The binder covered a patch of small, acid-soluble spore protein I from Paenibacillaceae made up of several helical stretches and a short loop between two of them. This surface mixed acidic and basic side chains with hydrophobic ones.

Target sequence: MNTIDLRQAIITRVKDKSNEELTDIIQDSIGSDERALPGLGVLFEMIWQDSSASDQSRMVNSLHQHLHTDSGAPESGLGHS

Starting antibody Fv: VH: QVQLQQSGGGLVQPGGSMKIFCAASGFKRKLSNMDWVRQSPEKGLEWVAEIFNGLGENETYYAESVKGRFTITRDDSKSRMSLQMNSLRAEDTGIYYCSGSRNYREYWGQGTTVTVSS VL: DIQLTQTPLSLPVSLGDQASISCRSSQSIDPFIIGSGLHWYLQKPGQSPKLLIYKFSNRASGVPDRFSGSGSGTDFTLKISSVEAEDLGVYFCSQTQGLRTFGGGTKLEIK

Predicted complex (target, then binder):
């Protein structure tokens, strides 16, 4: 049985990174190949687990807003298209 | 503005070695995956190798026909990808393109010809 | 390896005609496998290939809406609703479910 899993692989890749390096890694993953999505998911999971209930609510509200932006006007500065 | 510029290539004897390069310029962020694709009249377009940066670490993949002979590398500080080709054979002859992608846009270099002939 | 078979090999048209190019895969292309897709490229003489359609039906940036991709399973089609002179060249399909492979090409040319 394989004892290595995705969470451990991602944690190992990023555990020694500075805040600046983590920011670059996340930004580099946005719009990347789909192979980056599971890693982003692990990072989001870690962020979520260490977030307060109010921060979690803000993240959900932001996601809901993103999913329901359909006014026909392009959104500036959000990276949505 | 944004472009992939290739260099290297030329004539080499069977069994020889050659290194070809792909330099990226004008990009705001590095391309997460970069590939080599070659083209010949006999085989058409043929994928050769890929290097993918996943959360700061490179993963490499090779076509079976080149595995063990070719090595793809990237140097993000120089915005450059390379393909080291060893033990070259006549069937490796072709136009080699580099390509890379980001945000559902795909970029291709201009191509460089590698000719393996006595 | 997943083989891609394109038909026709050559497609002569008049400007303004609709053109339709078929690509058939040796295995079903599953859109739910990470990285999987069926893609279309145009290569003009002396140029590198350019991406037209990615992941079955999504037009790449700057590609006119006269180009459309469709299909699923093993049968895929690229349509050009009204051919313009700039559309001439060789069209390739490509898949990314397994090792990346390309079809043999379809030459679109004016009669």
């Amino acid at each position: 049985m394989n004892t290595i899993d995705l969470r451990q692989a991602i944690i190992t890749r990023v555990k020694d990174k500075s805040n600046e390096e983590l920011t670059d890694i996340i930004q580099d993953s946005i719009g990347s190949d789909e192979r980056a999505l599971p890693g982003l998911g692990v990072l989001f999971e870690m962020i979520w687990q260490d977030s307060s209930a109010s921060d979690q609510s803000r993240m959900v509200n932001s996601l809901h807003q993103h999913l329901h932006t359909d006014s026909g006007a392009p959104e500036s500065g959000l990276g949505h298209s | 503005q944004v472009q992939l510029q290739q260099s290297g290539g030329g004539l080499v004897q069977p069994g020889g070695s050659m290194k070809i390069f792909c330099a990226a310029s004008g990009f705001k962020r590095k391309l997460s995956n970069m590939d080599w694709v070659r083209q010949s009249p006999e085989k058409g377009l043929e994928w050769v190798a890929e290097i993918f940066n996943g959360l700061g670490e490179n993963e490499t993949y090779y076509a079976e026909s080149v595995k063990g002979r070719f090595t793809i590398t990237r140097d993000d500080s120089k915005s450059r990808m390379s393909l080291q080709m060893n033990s070259l054979r006549a069937e490796d002859t072709g136009i080699y393109y580099c390509s890379g992608s980001r945000n559902y846009r795909e970029y291709w270099g201009q191509g460089t010809t590698v000719t393996v002939s006595s | 390896d997943i083989q891609l078979t394109q038909t026709p090999l050559s497609l002569p048209v008049s400007l303004g005609d609709q053109a339709s190019i078929s690509c058939r895969s040796s295995q079903s292309i599953d859109p739910f496998i990470i990285g999987s897709g069926l893609h279309w490229y145009l290569q003009k003489p002396g140029q590198s290939p350019k991406l037209l359609i990615y992941k079955f039906s999504n037009r790449a940036s700057g590609v006119p809406d006269r180009f459309s991709g469709s299909g699923s399973g093993t049968d895929f089609t690229l349509k050009i609703s009204s051919v313009e002179a700039e559309d001439l060249g060789v069209y390739f399909c490509s898949q990314t479910q397994g090792l990346r492979t390309f079809g043999g090409g379809t030459k679109l040319e004016i009669k």

All structures and binding effects here came from computation, not from measurement. Residues are numbered sequentially along each chain, not by an antibody scheme. Each trial changed the working design, meaning the best one found up to that point, and was judged against it.

## Trial 1: heavy-chain position 52

With heavy-chain phenylalanine 52 changed to isoleucine, the Fv was predicted to bind more weakly. In CDR-H2, the phenylalanine had rested against target Asp33, Arg35 and Ala36, whereas isoleucine reached only Arg35. Both side chains are hydrophobic, so the difference probably lay in the ring's reach and broad, flat face. Phenylalanine stayed.

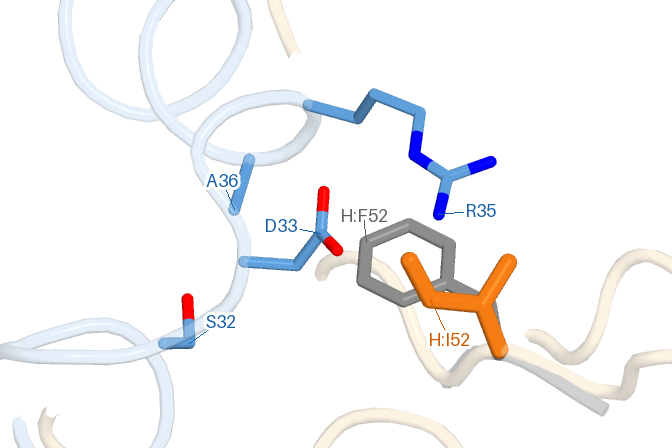
Heavy-chain phenylalanine 52 to isoleucine, with the old side chain in gray, the new one in orange and target Ser32, Asp33, Arg35 and Ala36 in blue. Dashes in these pictures mark polar contacts in a single prediction; the discussion ignores those that don't recur across predictions.

## Trial 2: heavy-chain position 50

Changing heavy-chain glutamate 50 to tryptophan weakened predicted binding. This CDR-H2 glutamate had formed a salt bridge with target Arg35. Tryptophan lay against the same arginine but could not balance its charge, and a new contact between heavy-chain Asn33 and target Asp33 apparently did not compensate. The change was dropped.

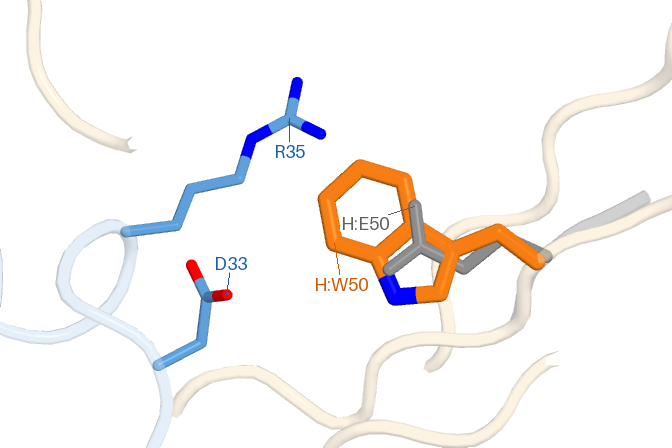
Heavy-chain glutamate 50 to tryptophan, beside target Asp33 and Arg35.

## Trial 3: light-chain position 35

The change of light-chain glycine 35 to asparagine left predicted binding about the same. This CDR-L1 residue hydrogen-bonded to target Glu34 through its backbone, which asparagine did equally well. The added side chain found no partner of its own, and the working design kept glycine.

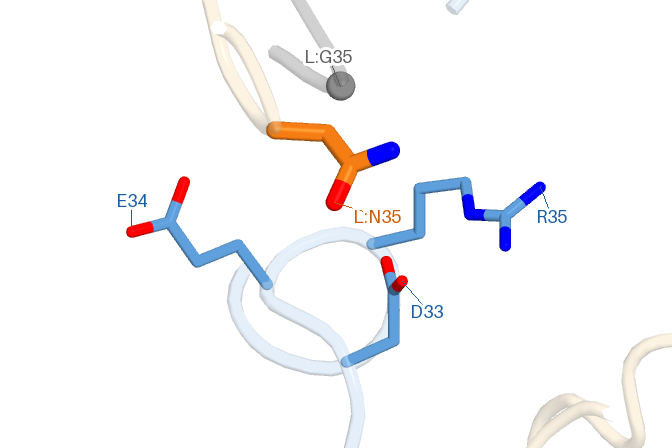
Light-chain glycine 35 to asparagine, near target Asp33, Glu34 and Arg35.

## Trial 4: heavy-chain position 101

After heavy-chain serine 101 was changed to tyrosine, the design was predicted to bind more tightly. The small CDR-H3 serine had made no consistent contact with the target, while the tyrosine reached loop residues Ser32 and Asp33. A ring with a polar tip is well suited to covering such an exposed, polar loop.

The binder also settled into a different position. Heavy-chain Arg102 and Tyr104 gained hydrogen bonds to the backbone of target Gly31, although heavy-chain Phe52 drew away from target Ala36, and Arg102 no longer leaned on target Asp28. The benefit may have come from both the ring and this rearrangement. Tyr101 entered the working design.

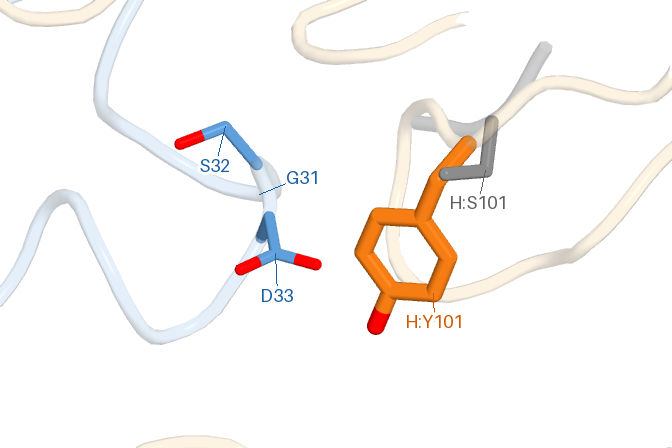
Heavy-chain serine 101 to tyrosine, with target Gly31, Ser32 and Asp33.

## Trial 5: heavy-chain position 52

Heavy-chain phenylalanine 52 to alanine gave a design predicted to bind more weakly. The ring had been covering target Asp33 and Arg35, and a methyl group held on to neither. Light-chain Ile34 picked up a contact with Arg35, but that seemed a poor replacement for the lost surface. Phenylalanine was retained.

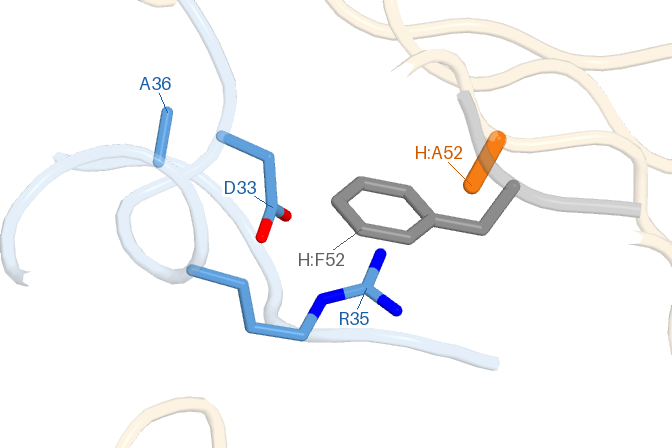
Heavy-chain phenylalanine 52 to alanine, shown with target Asp33, Arg35 and Ala36.

## Trial 6: heavy-chain position 57

When heavy-chain glutamate 57 was changed to arginine, predicted binding became weaker. The CDR-H2 glutamate had lain along target Arg13 and formed a salt bridge with it. Arginine still touched that residue but put positive charge beside positive charge, the likeliest cause of the decline. Heavy-chain Arg102 and Tyr104 also lost their hydrogen bonds to target Gly31. The change was not kept.

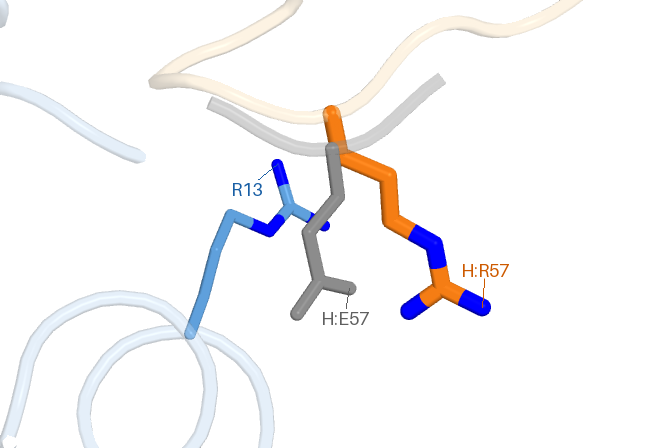
Heavy-chain glutamate 57 to arginine, next to target Arg13.

## Trial 7: heavy-chain position 50

Changing heavy-chain glutamate 50 to aspartate made no clear difference to predicted binding. The shorter acid still formed the salt bridge with target Arg35. Elsewhere, heavy-chain Ser32 let go of the target loop, while heavy-chain Phe52 and Leu55 gained contacts with target Ala36 and Val14, respectively. Taken with the tryptophan result, this suggested that charge mattered more here than exact length. Glutamate remained.

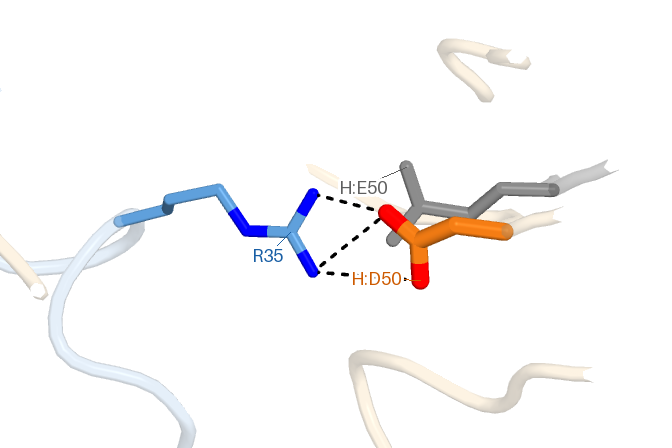
Heavy-chain glutamate 50 to aspartate, facing target Arg35.

## Trial 8: heavy-chain position 52

A design carrying heavy-chain phenylalanine 52 to glutamate was predicted to bind more weakly. The glutamate formed a salt bridge with target Arg35, but the ring's coverage of Arg35 and Asp33 was gone, and heavy-chain Leu55 lost touch with target Gly39. Since heavy-chain Glu50 already paired with that arginine, another acid may have offered less than the aromatic surface it replaced. The change was discarded.

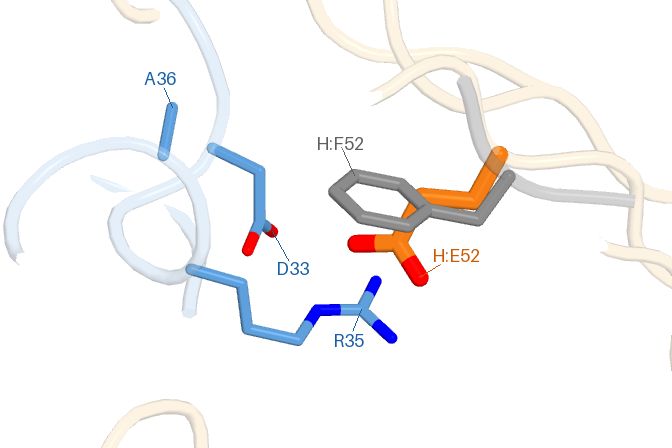
Heavy-chain phenylalanine 52 to glutamate, with target Asp33, Arg35 and Ala36.

## Trial 9: light-chain position 34

With light-chain isoleucine 34 changed to valine, the Fv was predicted to bind about as tightly as before. Both branched side chains sat against target Glu34 and Pro38 from CDR-L1, so isoleucine's extra carbon appeared dispensable. Heavy-chain Phe52 lost its contact with target Asp33 at no evident net cost. The working design kept isoleucine.

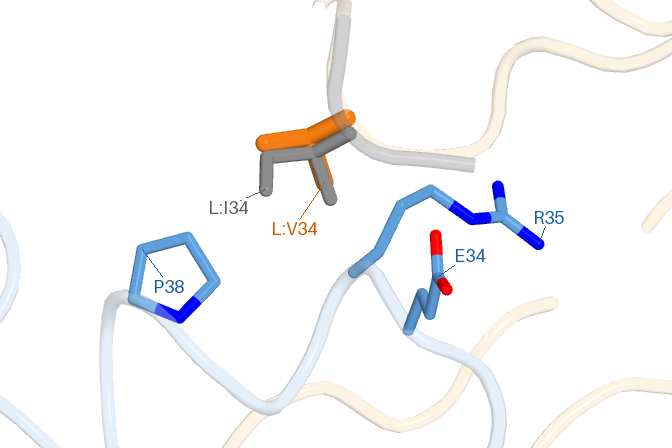
Light-chain isoleucine 34 to valine, beside target Glu34, Arg35 and Pro38.

## Trial 10: heavy-chain position 50

Heavy-chain glutamate 50 to tryptophan, this time alongside heavy-chain Tyr101, was predicted to weaken binding. The indole touched target Arg35 and the C-terminal Ser81, but the salt bridge to Arg35 disappeared. Heavy-chain Ser32 also lost its loop contacts. Because aspartate had shed those same loop contacts without a penalty, the missing charge or the added bulk was the better explanation. Glutamate stayed.

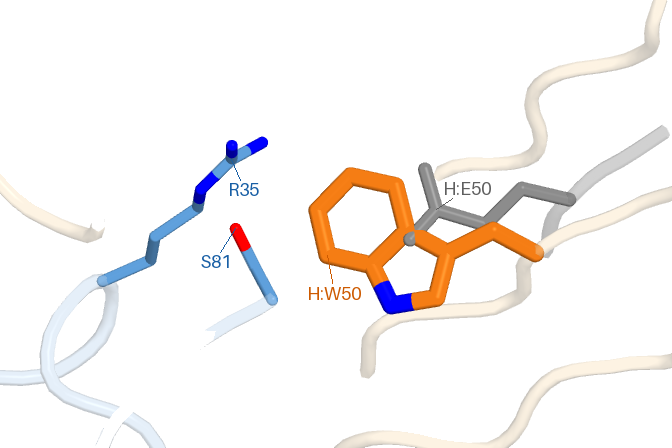
Heavy-chain glutamate 50 to tryptophan, with target Arg35 and Ser81.

## Trial 11: light-chain position 55

Predicted binding weakened when light-chain lysine 55 was changed to tyrosine. The CDR-L2 lysine had formed a salt bridge with target Glu34. Tyrosine rested against that glutamate and hydrogen-bonded to the backbone of Gly79, near the target's C-terminus. Those neutral contacts were apparently worth less than the charge pair, and lysine was kept.

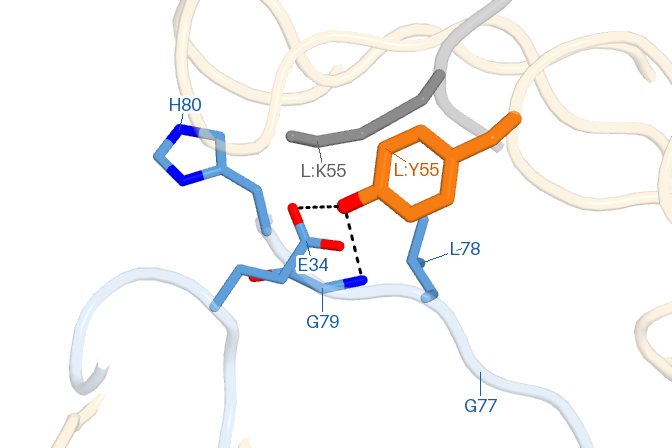
Light-chain lysine 55 to tyrosine, with target Glu34 and the stretch from Gly77 to His80.

## Trial 12: heavy-chain position 56

The change of heavy-chain glycine 56 to asparagine produced a design predicted to bind more weakly. The CDR-H2 glycine had only grazed target Ile25, and asparagine merely brushed Arg13, Arg35 and Ala36. Neighboring heavy-chain Leu55 even gained contacts with target Leu40 and Leu43, so the contacts did not explain the result. The loop may have needed glycine's backbone freedom. Glycine remained.

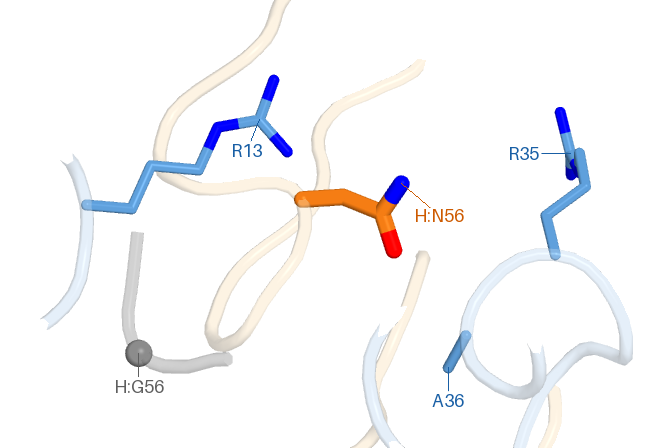
Heavy-chain glycine 56 to asparagine, with the old binder overlaid on the new pose near target Arg13, Arg35 and Ala36.

## Trial 13: heavy-chain position 54

Changing heavy-chain glycine 54 to tyrosine gave a design predicted to bind more tightly. The CDR-H2 glycine had offered only a backbone hydrogen bond to target Arg13. Tyrosine preserved it, settled against target Ala36 and Gly39, and hydrogen-bonded to the Gly39 backbone. Such small residues leave room on a helix surface, which the ring probably filled.

The gain came even though heavy-chain Glu57 lost its salt bridge to target Arg13, and heavy-chain Tyr104 its backbone hydrogen bond to target Gly31. Tyr54 joined Tyr101 in the working design.

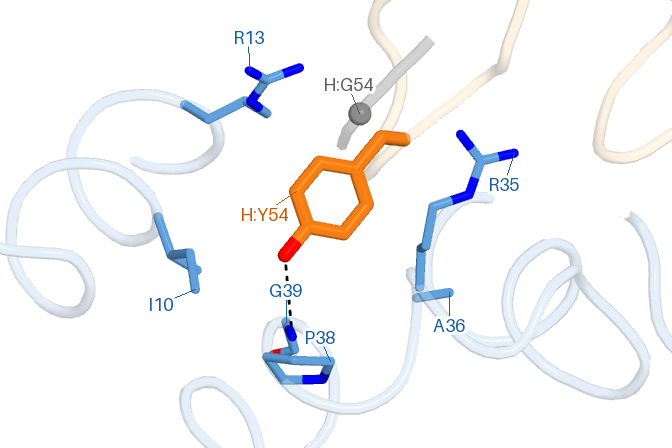
Heavy-chain glycine 54 to tyrosine, among target Ile10, Arg13, Arg35, Ala36, Pro38 and Gly39.

## Trial 14: heavy-chain position 52

Heavy-chain phenylalanine 52 to glutamate, now with heavy-chain Tyr54 nearby, led to weaker predicted binding. Where the ring had covered target Asp33 and Arg35, glutamate made only a glancing contact with Arg35 and no salt bridge. The binder moved on the target, and Tyr54 lost contact with target Ala36 while gaining one with Arg13. As with the other replacements here, losing the ring's surface was the likely problem. Phenylalanine stayed.

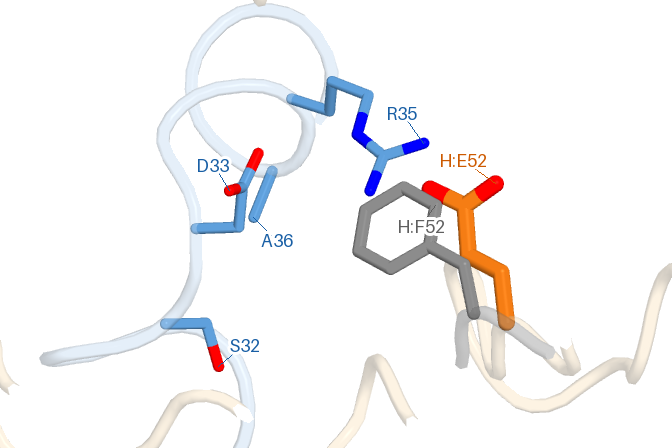
Heavy-chain phenylalanine 52 to glutamate, near target Ser32, Asp33, Arg35 and Ala36.

## Trial 15: heavy-chain position 55

With heavy-chain leucine 55 changed to isoleucine, the Fv was predicted to bind more tightly. The CDR-H2 leucine had touched target Ile10, Arg13, Ile25 and Gly39. Isoleucine kept Ile10 and Gly39, gave up Arg13 and Ile25, and reached Leu43.

Its neighbors gained too: heavy-chain Tyr54 now lay against target Ile10 and Arg13, and heavy-chain Phe52 regained target Ala36. Heavy-chain Arg29, however, lost a salt bridge to target Asp24. Since the isomers differ only in branching, a better fit of the whole loop was a plausible explanation. The change was carried forward.

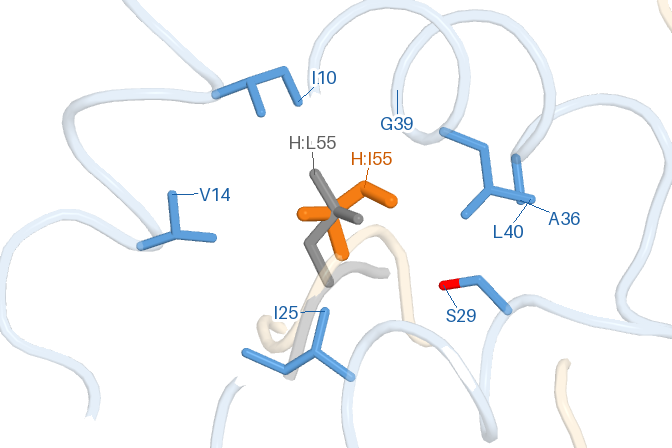
Heavy-chain leucine 55 to isoleucine, with target Ile10, Val14, Ile25, Ser29, Ala36, Gly39 and Leu40.

The best design overall combined three heavy-chain changes: serine 101 to tyrosine, glycine 54 to tyrosine and leucine 55 to isoleucine. It was predicted to bind far more tightly than the starting Fv, and its interface was modelled with confidence.

Final antibody Fv: VH: QVQLQQSGGGLVQPGGSMKIFCAASGFKRKLSNMDWVRQSPEKGLEWVAEIFNYIGENETYYAESVKGRFTITRDDSKSRMSLQMNSLRAEDTGIYYCSGYRNYREYWGQGTTVTVSS VL: DIQLTQTPLSLPVSLGDQASISCRSSQSIDPFIIGSGLHWYLQKPGQSPKLLIYKFSNRASGVPDRFSGSGSGTDFTLKISSVEAEDLGVYFCSQTQGLRTFGGGTKLEIK

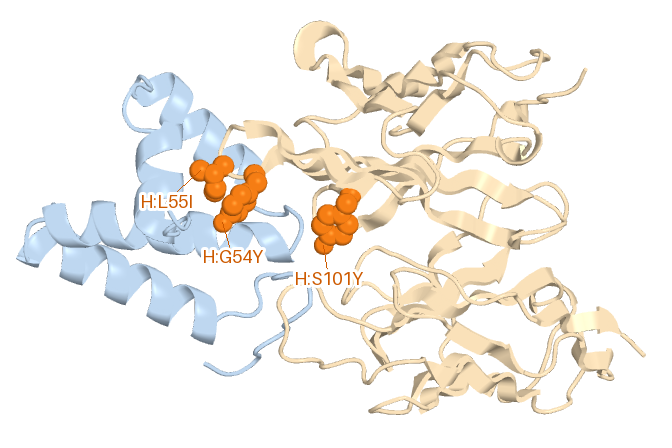
The whole final complex, with the target in pale blue, the binder in pale orange and the side chains that differ from the start as orange spheres.

For this target, the predictions favored aromatic and branched hydrophobic side chains in CDR-H2: heavy-chain Phe52 over target Asp33, Arg35 and Ala36, Tyr54 against Ile10, Arg13, Ala36 and Gly39, and Ile55 against Ile10, Gly39 and Leu43. They also favored heavy-chain Tyr101 over target Ser32 and Asp33, next to where heavy-chain Arg102 and Asn103 hydrogen-bonded to the target's backbone.

Around these, the predictions favored complementary charges: either acid at heavy-chain 50 for target Arg35, glutamate at heavy-chain 57 for target Arg13, and lysine at light-chain 55 for target Glu34. Heavy-chain Glu59 also paired with target Arg13, and heavy-chain Arg29 and Lys30 with target Asp28, though these were never varied. Light-chain 34 tolerated valine and light-chain 35 asparagine.

The changes to avoid, by these predictions, were removing the ring at heavy-chain 52, putting a positive charge at heavy-chain 57, replacing heavy-chain Gly56 with asparagine, and trading the salt bridges at heavy-chain 50 or light-chain 55 for aromatic bulk. Added rings were favored where a small residue had left target surface uncovered.